The target was a Gp49 family protein from Pseudomonadota, or possibly one domain of it.

Target sequence: MNDQAIEQEIQDKQLTSPRLSPEHIDDMIIAGSYHVFPGTTVTVCCLTLRNGTKLVGTNYGAIDPKQHDWDRGKQEAYNEAREQVWQLEGYLLRQRLHEQQGNIRGGS

Starting nanobody, numbered sequentially along the chain: QVQLVESGGGLVQAGGSLRLSCAASGSSISNYLMGWYRQAPGKQREVVATSSRSGRPYYADSVKGRFTISRDNDKNTVDLQMNNLKPEDTADYYCRALSTSPKYPFETYWGQGTQVTVSS

The predicted pose of the binder on its target:
Amino acid sequence: MNDQAIEQEIQDKQLTSPRLSPEHIDDMIIAGSYHVFPGTTVTVCCLTLRNGTKLVGTNYGAIDPKQHDWDRGKQEAYNEAREQVWQLEGYLLRQRLHEQQGNIRGGS
Amino acid sequence: QVQLVESGGGLVQAGGSLRLSCAASGSSISNYLMGWYRQAPGKQREVVATSSRSGRPYYADSVKGRFTISRDNDKNTVDLQMNNLKPEDTADYYCRALSTSPKYPFETYWGQGTQVTVSS
């Protein structure tokens, strides 16, 4: 594979690579559910990504159950799990860019 | 609130085709991850296909290449085209709307289901 083909592959990847955006993260999620442990305020969210990866977010809730906001507990557990998707996709993007730089520099 | 009504199920011979339709009301499906799930007798409900809000599809390995999910936000419908059907595809099929919004994460709505039977 010559330098011209390598350069075209980099341009194609850059043109067709998804940007890290809320829409991209949303596209990775294919399923999710919650569980609240009986007798507690602990909420667990489990996400399934399109490649089968499972991610878990948690919220321990209020110490006093009378003060616990169950909707907020679900939201916080979800946000913790969703933040992990951002971190994983961010790592993959950085790795892809690193490999592109290696391909360019590896020819020199 | 979203109400979902499935249609298009029935009896079909192996190798045949069916098209399932899910009509939504009460809210726009543009706000939801839409999906088709199925449950065979004695088995757990499993994902068949999903369509993200942007329309990006996902397929379970067992149906990839044979089934196609499509959404129509204007008609508020999600369809599942099922080709080259096999007896293993026999199940009740359910439409699902799943919220991915930060305010209502994974708020879920299900249809009542439509039966698909694939005979040898």

All structures and outcomes described here were predicted by computation, and none rests on a binding measurement.

## Design 1: positions 33 and 100

The first design swapped the binder's leucine 33 to asparagine and threonine 100 to valine. Leu33, in CDR1, had rested against target Ile30, while Thr100, in CDR3, had hydrogen-bonded to target Asp26 and, through a backbone bond, to Tyr78. Predicted affinity was lower, and the starting nanobody remained the baseline. The complex could not be modelled reliably. Either a polar amide beside Ile30 or the loss of the threonine hydroxyl could have been responsible.

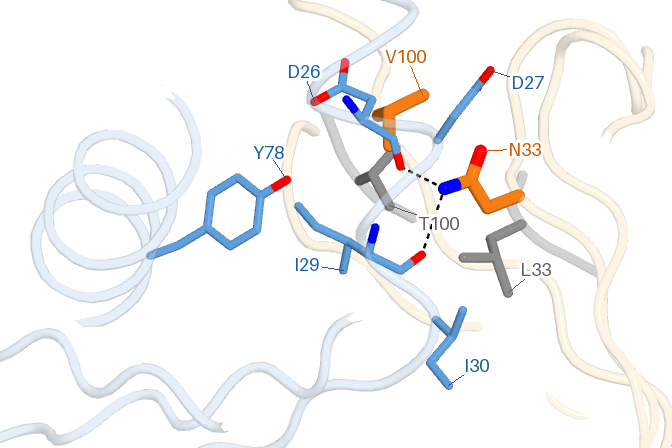
Threonine 100 to valine and leucine 33 to asparagine near target Asp26, Ile30 and Tyr78, with old side chains gray, new ones orange and target residues blue. Each close-up shows one of several predicted models, with close polar atoms joined by dashes; the text follows the consensus of the predictions, so the two can differ.

## Design 2: position 103

In CDR3, lysine 103, which had a backbone hydrogen bond with target Gln75, was changed to arginine. Predicted affinity was higher, and this design became the baseline. Arg103 made no consistent contact itself. Binder Leu33 gained target Ile29 and binder Pro102 gained target Arg82, while binder Thr100 lost its bond to Asp26 and binder Pro105 eased away from Gln75 and Tyr78. The benefit may have been indirect, since these contacts did not clearly explain it.

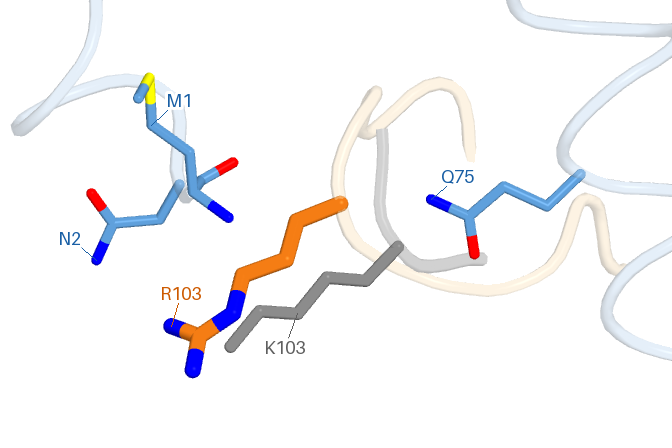
Lysine 103 to arginine with target Met1, Asn2 and Gln75, the old binder laid onto the new pose.

## Design 3: positions 33 and 58

Leucine 33 to isoleucine was paired with tyrosine 58 to phenylalanine in CDR2. The leucine had touched target Ile29 and Ile30, and the tyrosine Ile30 and Arg50. Predicted affinity fell far below the baseline, and no dependable binding arrangement emerged. Both swaps preserved hydrophobic character, so simple chemistry offered little explanation.

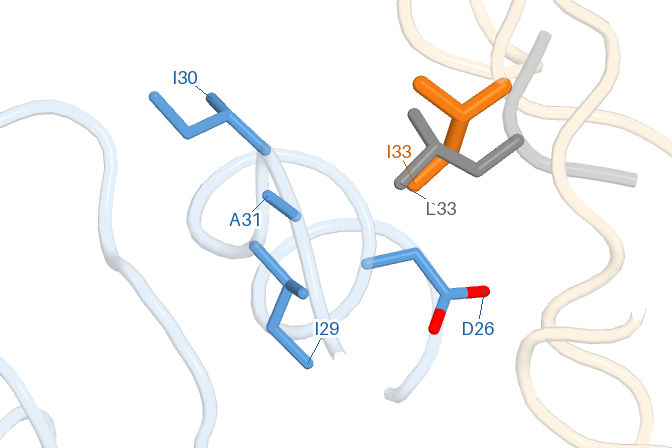
Leucine 33 to isoleucine beside target Ile29, Ile30 and Ala31.

## Design 4: positions 57, 105 and 106

This design combined proline 57 to glutamate, proline 105 to histidine and phenylalanine 106 to glutamine. Pro57 had a backbone hydrogen bond with target Arg50, Pro105 had grazed target Gln75, and Phe106 had lain against target Tyr34 and Tyr78. Predicted affinity was much lower, with the binder's placement uncertain. Removing two prolines may have loosened the loops, and glutamine probably suited the aromatic surface poorly.

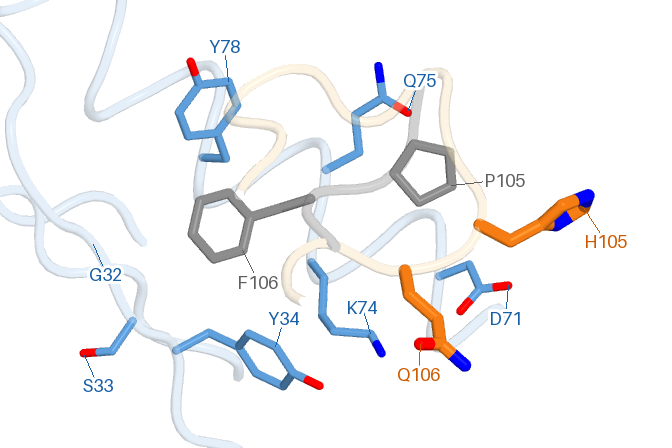
Phenylalanine 106 to glutamine and proline 105 to histidine near target Tyr34, Gln75 and Tyr78, the variant laid onto the earlier pose.

## Design 5: positions 52 and 104

Serine 52 to lysine came with tyrosine 104 to serine. Ser52, in CDR2, had sat against target Asp27 and hydrogen-bonded to it, and Tyr104, in CDR3, had a backbone bond with target Gln75. The pair gave a far lower predicted affinity and no trustworthy complex. Although lysine complements aspartate in charge, it may have been too long for a space that serine filled.

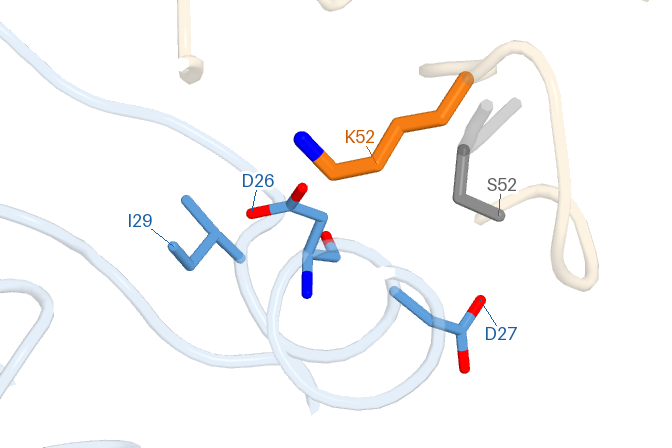
Serine 52 to lysine beside target Asp26, Asp27 and Ile29.

## Design 6: position 98

The only swap was leucine 98 to isoleucine, at a CDR3 position in slight contact with target Ala31 and Gly32. Predicted affinity dropped sharply, and the pose became uncertain. Such light contacts did not account for the loss, though branching nearer the backbone may have disturbed the loop in this particular sequence.

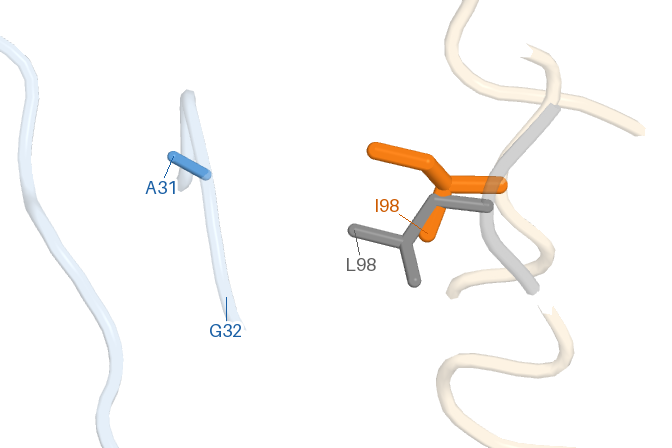
Leucine 98 to isoleucine beside target Ala31 and Gly32.

## Design 7: positions 33, 98 and 104

Leucine 33 to proline, leucine 98 to isoleucine and tyrosine 104 to threonine were made together. The old residues had, respectively, touched target Ile29 and Ile30, brushed Ala31 and Gly32, and formed a backbone bond with Gln75. Predicted affinity was far lower, and no reliable structure resulted. Ile98 alone had already been costly on this baseline, so little could be learned about the other swaps.

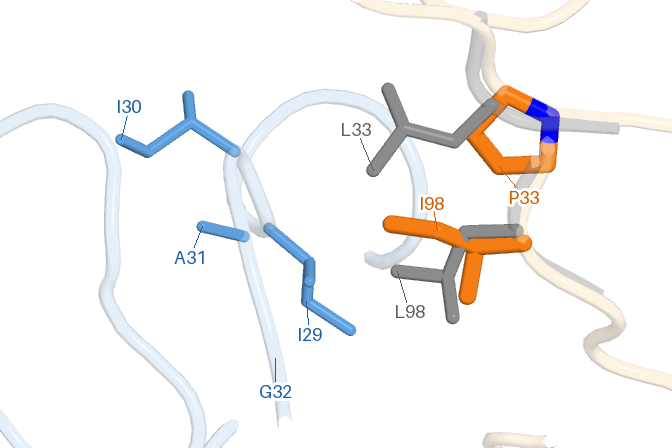
Leucine 33 to proline and leucine 98 to isoleucine along target Ile29 to Gly32, the variant laid onto the earlier pose.

## Design 8: positions 53, 56 and 103

The swaps were arginine 53 to proline, arginine 56 to glutamate and arginine 103 to tyrosine. Arg53 had formed a salt bridge with target Asp26, Arg56 had lain against target Asp27 and the like-charged Arg50, and Arg103 had lacked a regular partner. A much lower predicted affinity followed, without a well-defined complex. Stripping positive charge from CDR2 opposite two aspartates plausibly outweighed any relief of repulsion from Arg50.

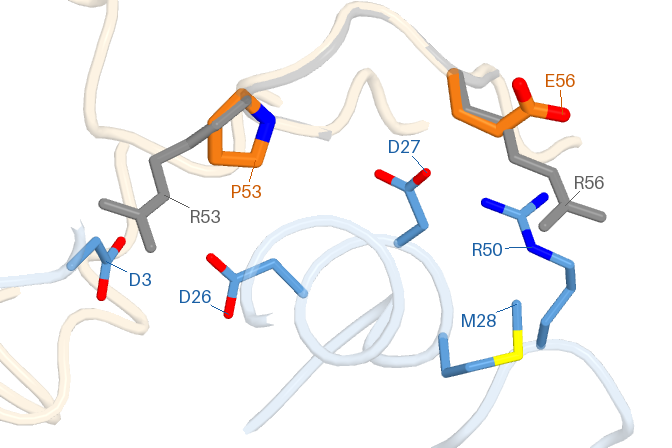
Arginine 56 to glutamate and arginine 53 to proline near target Asp26, Asp27 and Arg50, the variant laid onto the earlier pose.

## Design 9: positions 33, 58 and 106

Leucine 33 to isoleucine and tyrosine 58 to phenylalanine returned, joined by phenylalanine 106 to leucine. On the target, Leu33 had touched Ile29 and Ile30, Tyr58 had touched Ile30 and Arg50, and Phe106 had touched Tyr34 and Tyr78. Predicted affinity was far higher, and all three swaps entered the baseline.

Ile33 kept target Ile29, Phe58 kept both partners, and Leu106 contacted target Gly32, Tyr34, Leu47 and Tyr78. Binder Pro105 gained a backbone bond with Tyr34 and closer contact with Gln75, and binder Tyr104 reached target Asp71, while binder Thr100 and Pro102 lost contacts. Only Leu106 distinguished this design from design 3, so it was decisive in this combination. The smaller, more flexible leucine probably settled better between the target's strands and helix.

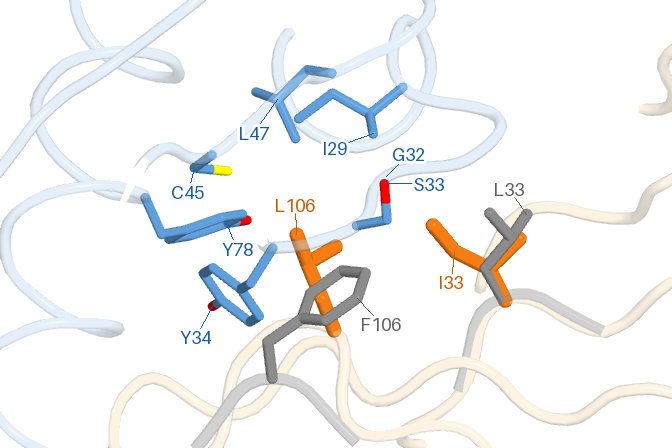
Phenylalanine 106 to leucine and leucine 33 to isoleucine with target Ile29, Tyr34, Leu47 and Tyr78, the old binder laid onto the new pose.

## Design 10: position 104

Tyrosine 104, now lying against target Asp71, was swapped to arginine. Predicted affinity was essentially unchanged, and the baseline was retained. Arg104 found no lasting partner despite the nearby negative charge, which suggested that the tyrosine's contact had contributed little.

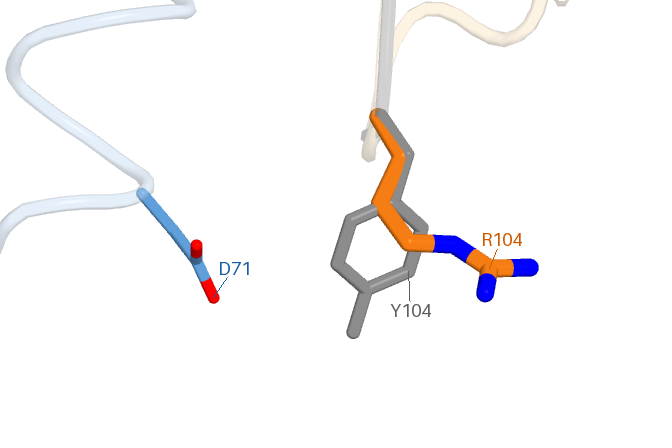
Tyrosine 104 to arginine near target Asp71.

## Design 11: positions 52 and 104

Serine 52 to leucine accompanied tyrosine 104 to asparagine. The serine had hydrogen-bonded to target Asp27, and the tyrosine had touched target Asp71. Predicted affinity was much lower. Leu52 contacted Asp27 and Ile30 but lacked the hydrogen bond, Asn104 had no steady partner, and binder Ile33, Ser54 and Arg56 each lost a contact. Since position 104 had tolerated arginine, a bulky nonpolar group against the aspartate was the likelier cause, though it was not tested alone.

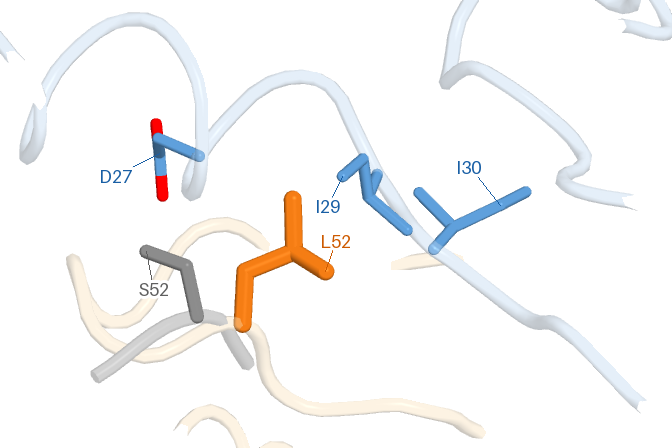
Serine 52 to leucine beside target Asp27, Ile29 and Ile30.

## Design 12: position 106

Leucine 106, nestled among target Gly32, Tyr34, Leu47 and Tyr78, was changed to tyrosine. This single swap made predicted affinity far lower and left the binder without a convincing placement. A rigid ring with an added hydroxyl was probably too large and polar for the pocket.

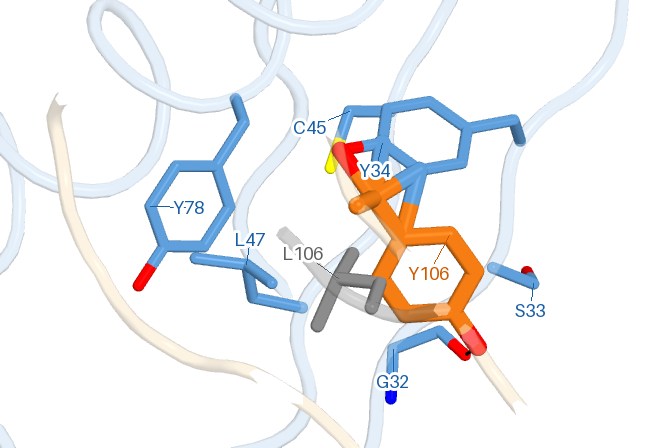
Leucine 106 to tyrosine among target Gly32, Tyr34, Leu47 and Tyr78.

## Design 13: positions 50 and 54

Two CDR2 swaps were combined, threonine 50 to alanine and serine 54 to valine. Binder Thr50 had just reached target Ile30, while Ser54 had touched target Glu23 and hydrogen-bonded to Asp27. Predicted affinity came out lower. Binder Ala50 and Ile33 now rested on Ile30, but Val54 only skimmed Asp27. Binder Arg56 also lost Asp27, and binder Pro57 lost its bond with target Arg50. The added hydrophobic contact apparently did not repay the polar losses.

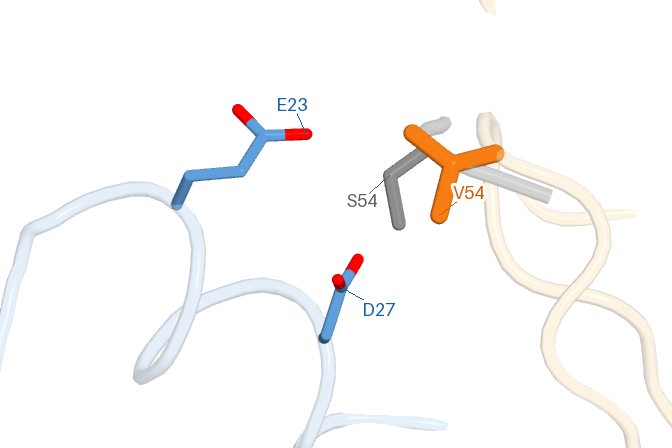
Serine 54 to valine near target Glu23 and Asp27.

## Design 14: positions 33 and 56

Isoleucine 33 to valine was made with arginine 56 to glutamine. Ile33 had contacted target Ile29, and Arg56 had contacted target Asp27 and Arg50. The design had a far lower predicted affinity. Val33 touched Ile30 instead, and Gln56 kept only Arg50. Binder Arg53 and Ser54 gained backbone bonds with Asp27, but binder Pro57 and Phe58 both lost Arg50. As in design 8, positive charge near Asp27 may have mattered, although the shorter valine could also have contributed.

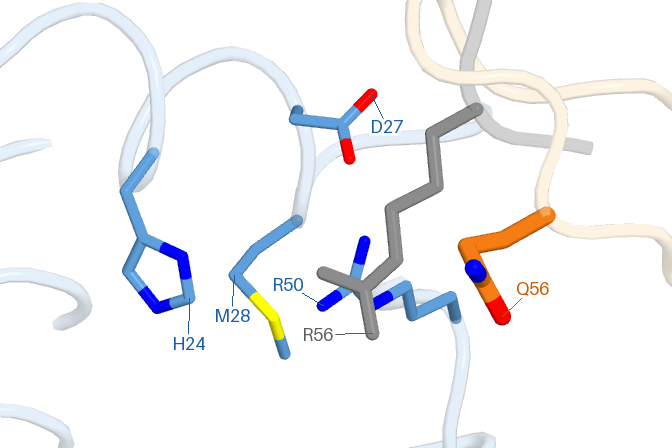
Arginine 56 to glutamine near target Asp27 and Arg50.

## Design 15: positions 58, 98 and 106

This design carried phenylalanine 58 to tyrosine, leucine 98 to isoleucine and leucine 106 to isoleucine. Phe58 had touched target Ile30 and Arg50, Leu98 had touched target Ala31, and Leu106 had filled the pocket by target Tyr34 and Tyr78. Predicted affinity fell steeply, and the modelled complex was unreliable. Isoleucine's different branching may have fitted the pocket badly, but the three effects could not be separated.

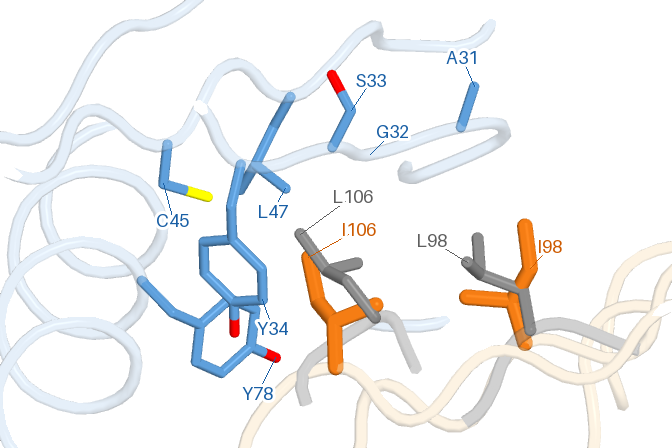
Leucine 106 to isoleucine and leucine 98 to isoleucine near target Ala31, Tyr34, Leu47 and Tyr78.

## Design 16: position 106

Leucine 106 to glycine removed the side chain that had contacted target Gly32, Tyr34, Leu47 and Tyr78. Predicted affinity was far lower. The binder shifted, and Gly106 made only a backbone bond with Tyr34. Binder Leu98 left target Ala31, binder Arg103 lost a backbone bond with target Gln75, and binder Glu107 approached the like-charged target Asp71. The leucine therefore seemed to have anchored CDR3.

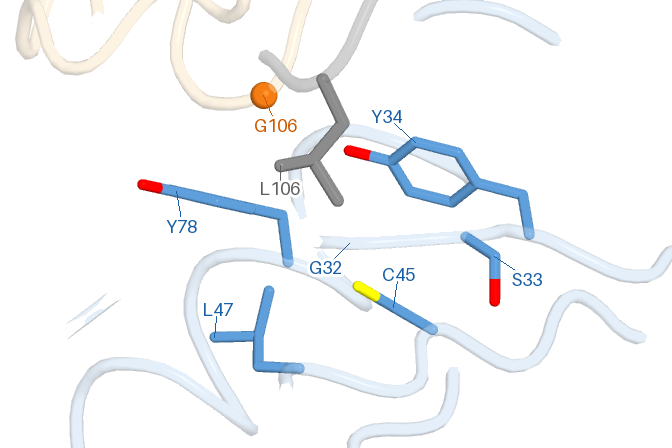
Leucine 106 to glycine among target Gly32, Tyr34, Leu47 and Tyr78.

## Design 17: positions 33 and 106

Isoleucine 33 to glutamate was combined with leucine 106 to tyrosine, replacing the residues that had met target Ile29 and the Tyr34 pocket, respectively. Predicted affinity was much lower, and no clear pose was found. Tyr106 alone had sufficed for such a loss, so any penalty for a charge beside Ile29 remained unresolved.

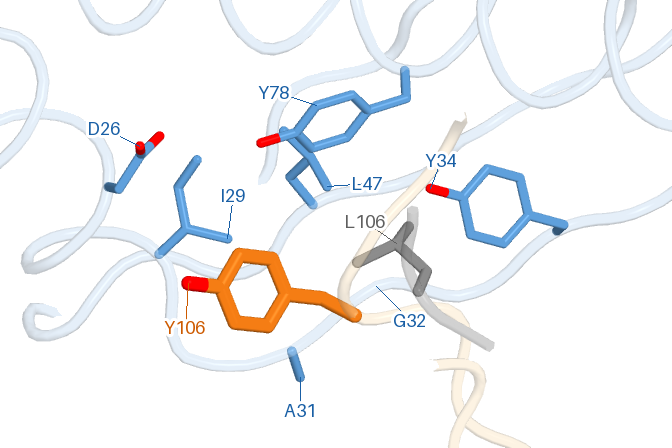
Leucine 106 to tyrosine with target Tyr34, Leu47 and Tyr78.

## Design 18: positions 33, 53 and 106

The swaps were isoleucine 33 to valine, arginine 53 to histidine and leucine 106 to isoleucine. Ile33 had touched target Ile29, Arg53 had by now only grazed target Asp26, and Leu106 had occupied the pocket. Predicted affinity ended far below the baseline, with the binding geometry in doubt. Val33 and Ile106 had each appeared in an earlier unfavorable combination, making both suspects without isolating either.

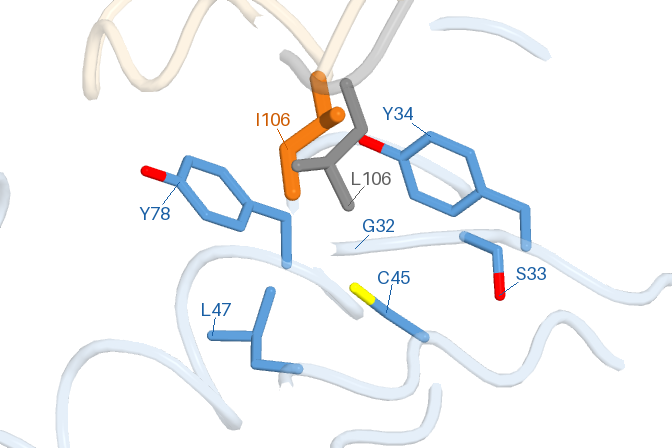
Leucine 106 to isoleucine among target Gly32, Tyr34, Leu47 and Tyr78.

## Design 19: positions 98 and 107

Leucine 98 to isoleucine was paired with glutamate 107 to aspartate in CDR3. Leu98 had rested on target Ala31, and Glu107 had made no persistent contact. Predicted affinity was higher, and both swaps were kept. Ile98 retained Ala31, and Asp107 likewise had no stable partner. Binder Ile33 added target Ile30, while binder Tyr104 lost target Asp71. These small changes did not explain the gain. Because Ile98 had been harmful in design 6, its effect apparently depended on the surrounding sequence, perhaps on Leu106 and Asp107.

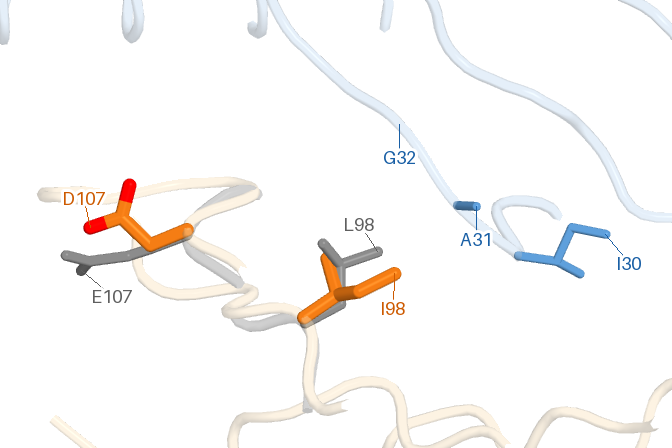
Leucine 98 to isoleucine and glutamate 107 to aspartate, with target Ile30, Ala31 and Gly32.

## What the predictions favored

Design 19 was the best overall, with a confidently modelled interface and a predicted affinity far higher than the start. It carried Ile33, Phe58, Ile98, Arg103, Leu106 and Asp107.

Final sequence: QVQLVESGGGLVQAGGSLRLSCAASGSSISNYIMGWYRQAPGKQREVVATSSRSGRPFYADSVKGRFTISRDNDKNTVDLQMNNLKPEDTADYYCRAISTSPRYPLDTYWGQGTQVTVSS

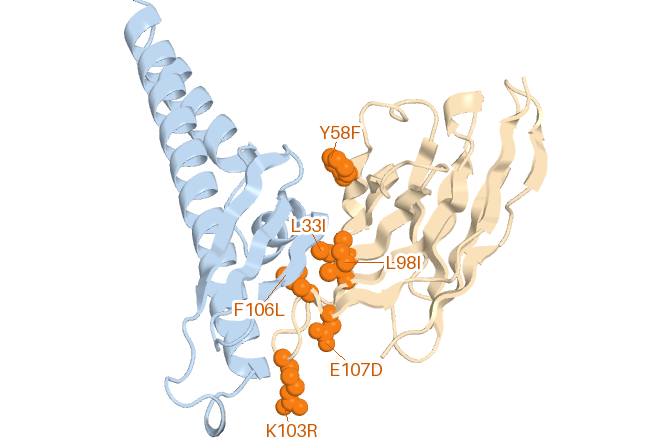
The final complex, with the target pale blue, the binder pale orange and side chains that differ from the start as orange spheres.

The clearest preference was for leucine at binder position 106, in the pocket formed by target Gly32, Tyr34, Leu47 and Tyr78. Next to it, binder Pro105 and Arg103 made backbone bonds with target Tyr34 and Gln75, whereas position 104 tolerated arginine in place of tyrosine. The predictions also favored hydrophobic cover for target Ile29, Ile30 and Ala31, supplied by binder Ile33, Phe58 and Ile98, although these swaps succeeded only in combination with others.

Opposite target Glu23 and Asp27, the favored designs kept small hydrogen-bonding serines at binder positions 52 and 54 and a positive Arg56, with binder Pro57 and Phe58 holding target Arg50. That evidence came from combined swaps and was less certain. The predictions argued most firmly against tyrosine or glycine at binder position 106, and more tentatively against isoleucine there, a polar or shortened side chain at 33, bulky or nonpolar replacements for the two serines, and loss of positive charge facing the target's aspartates.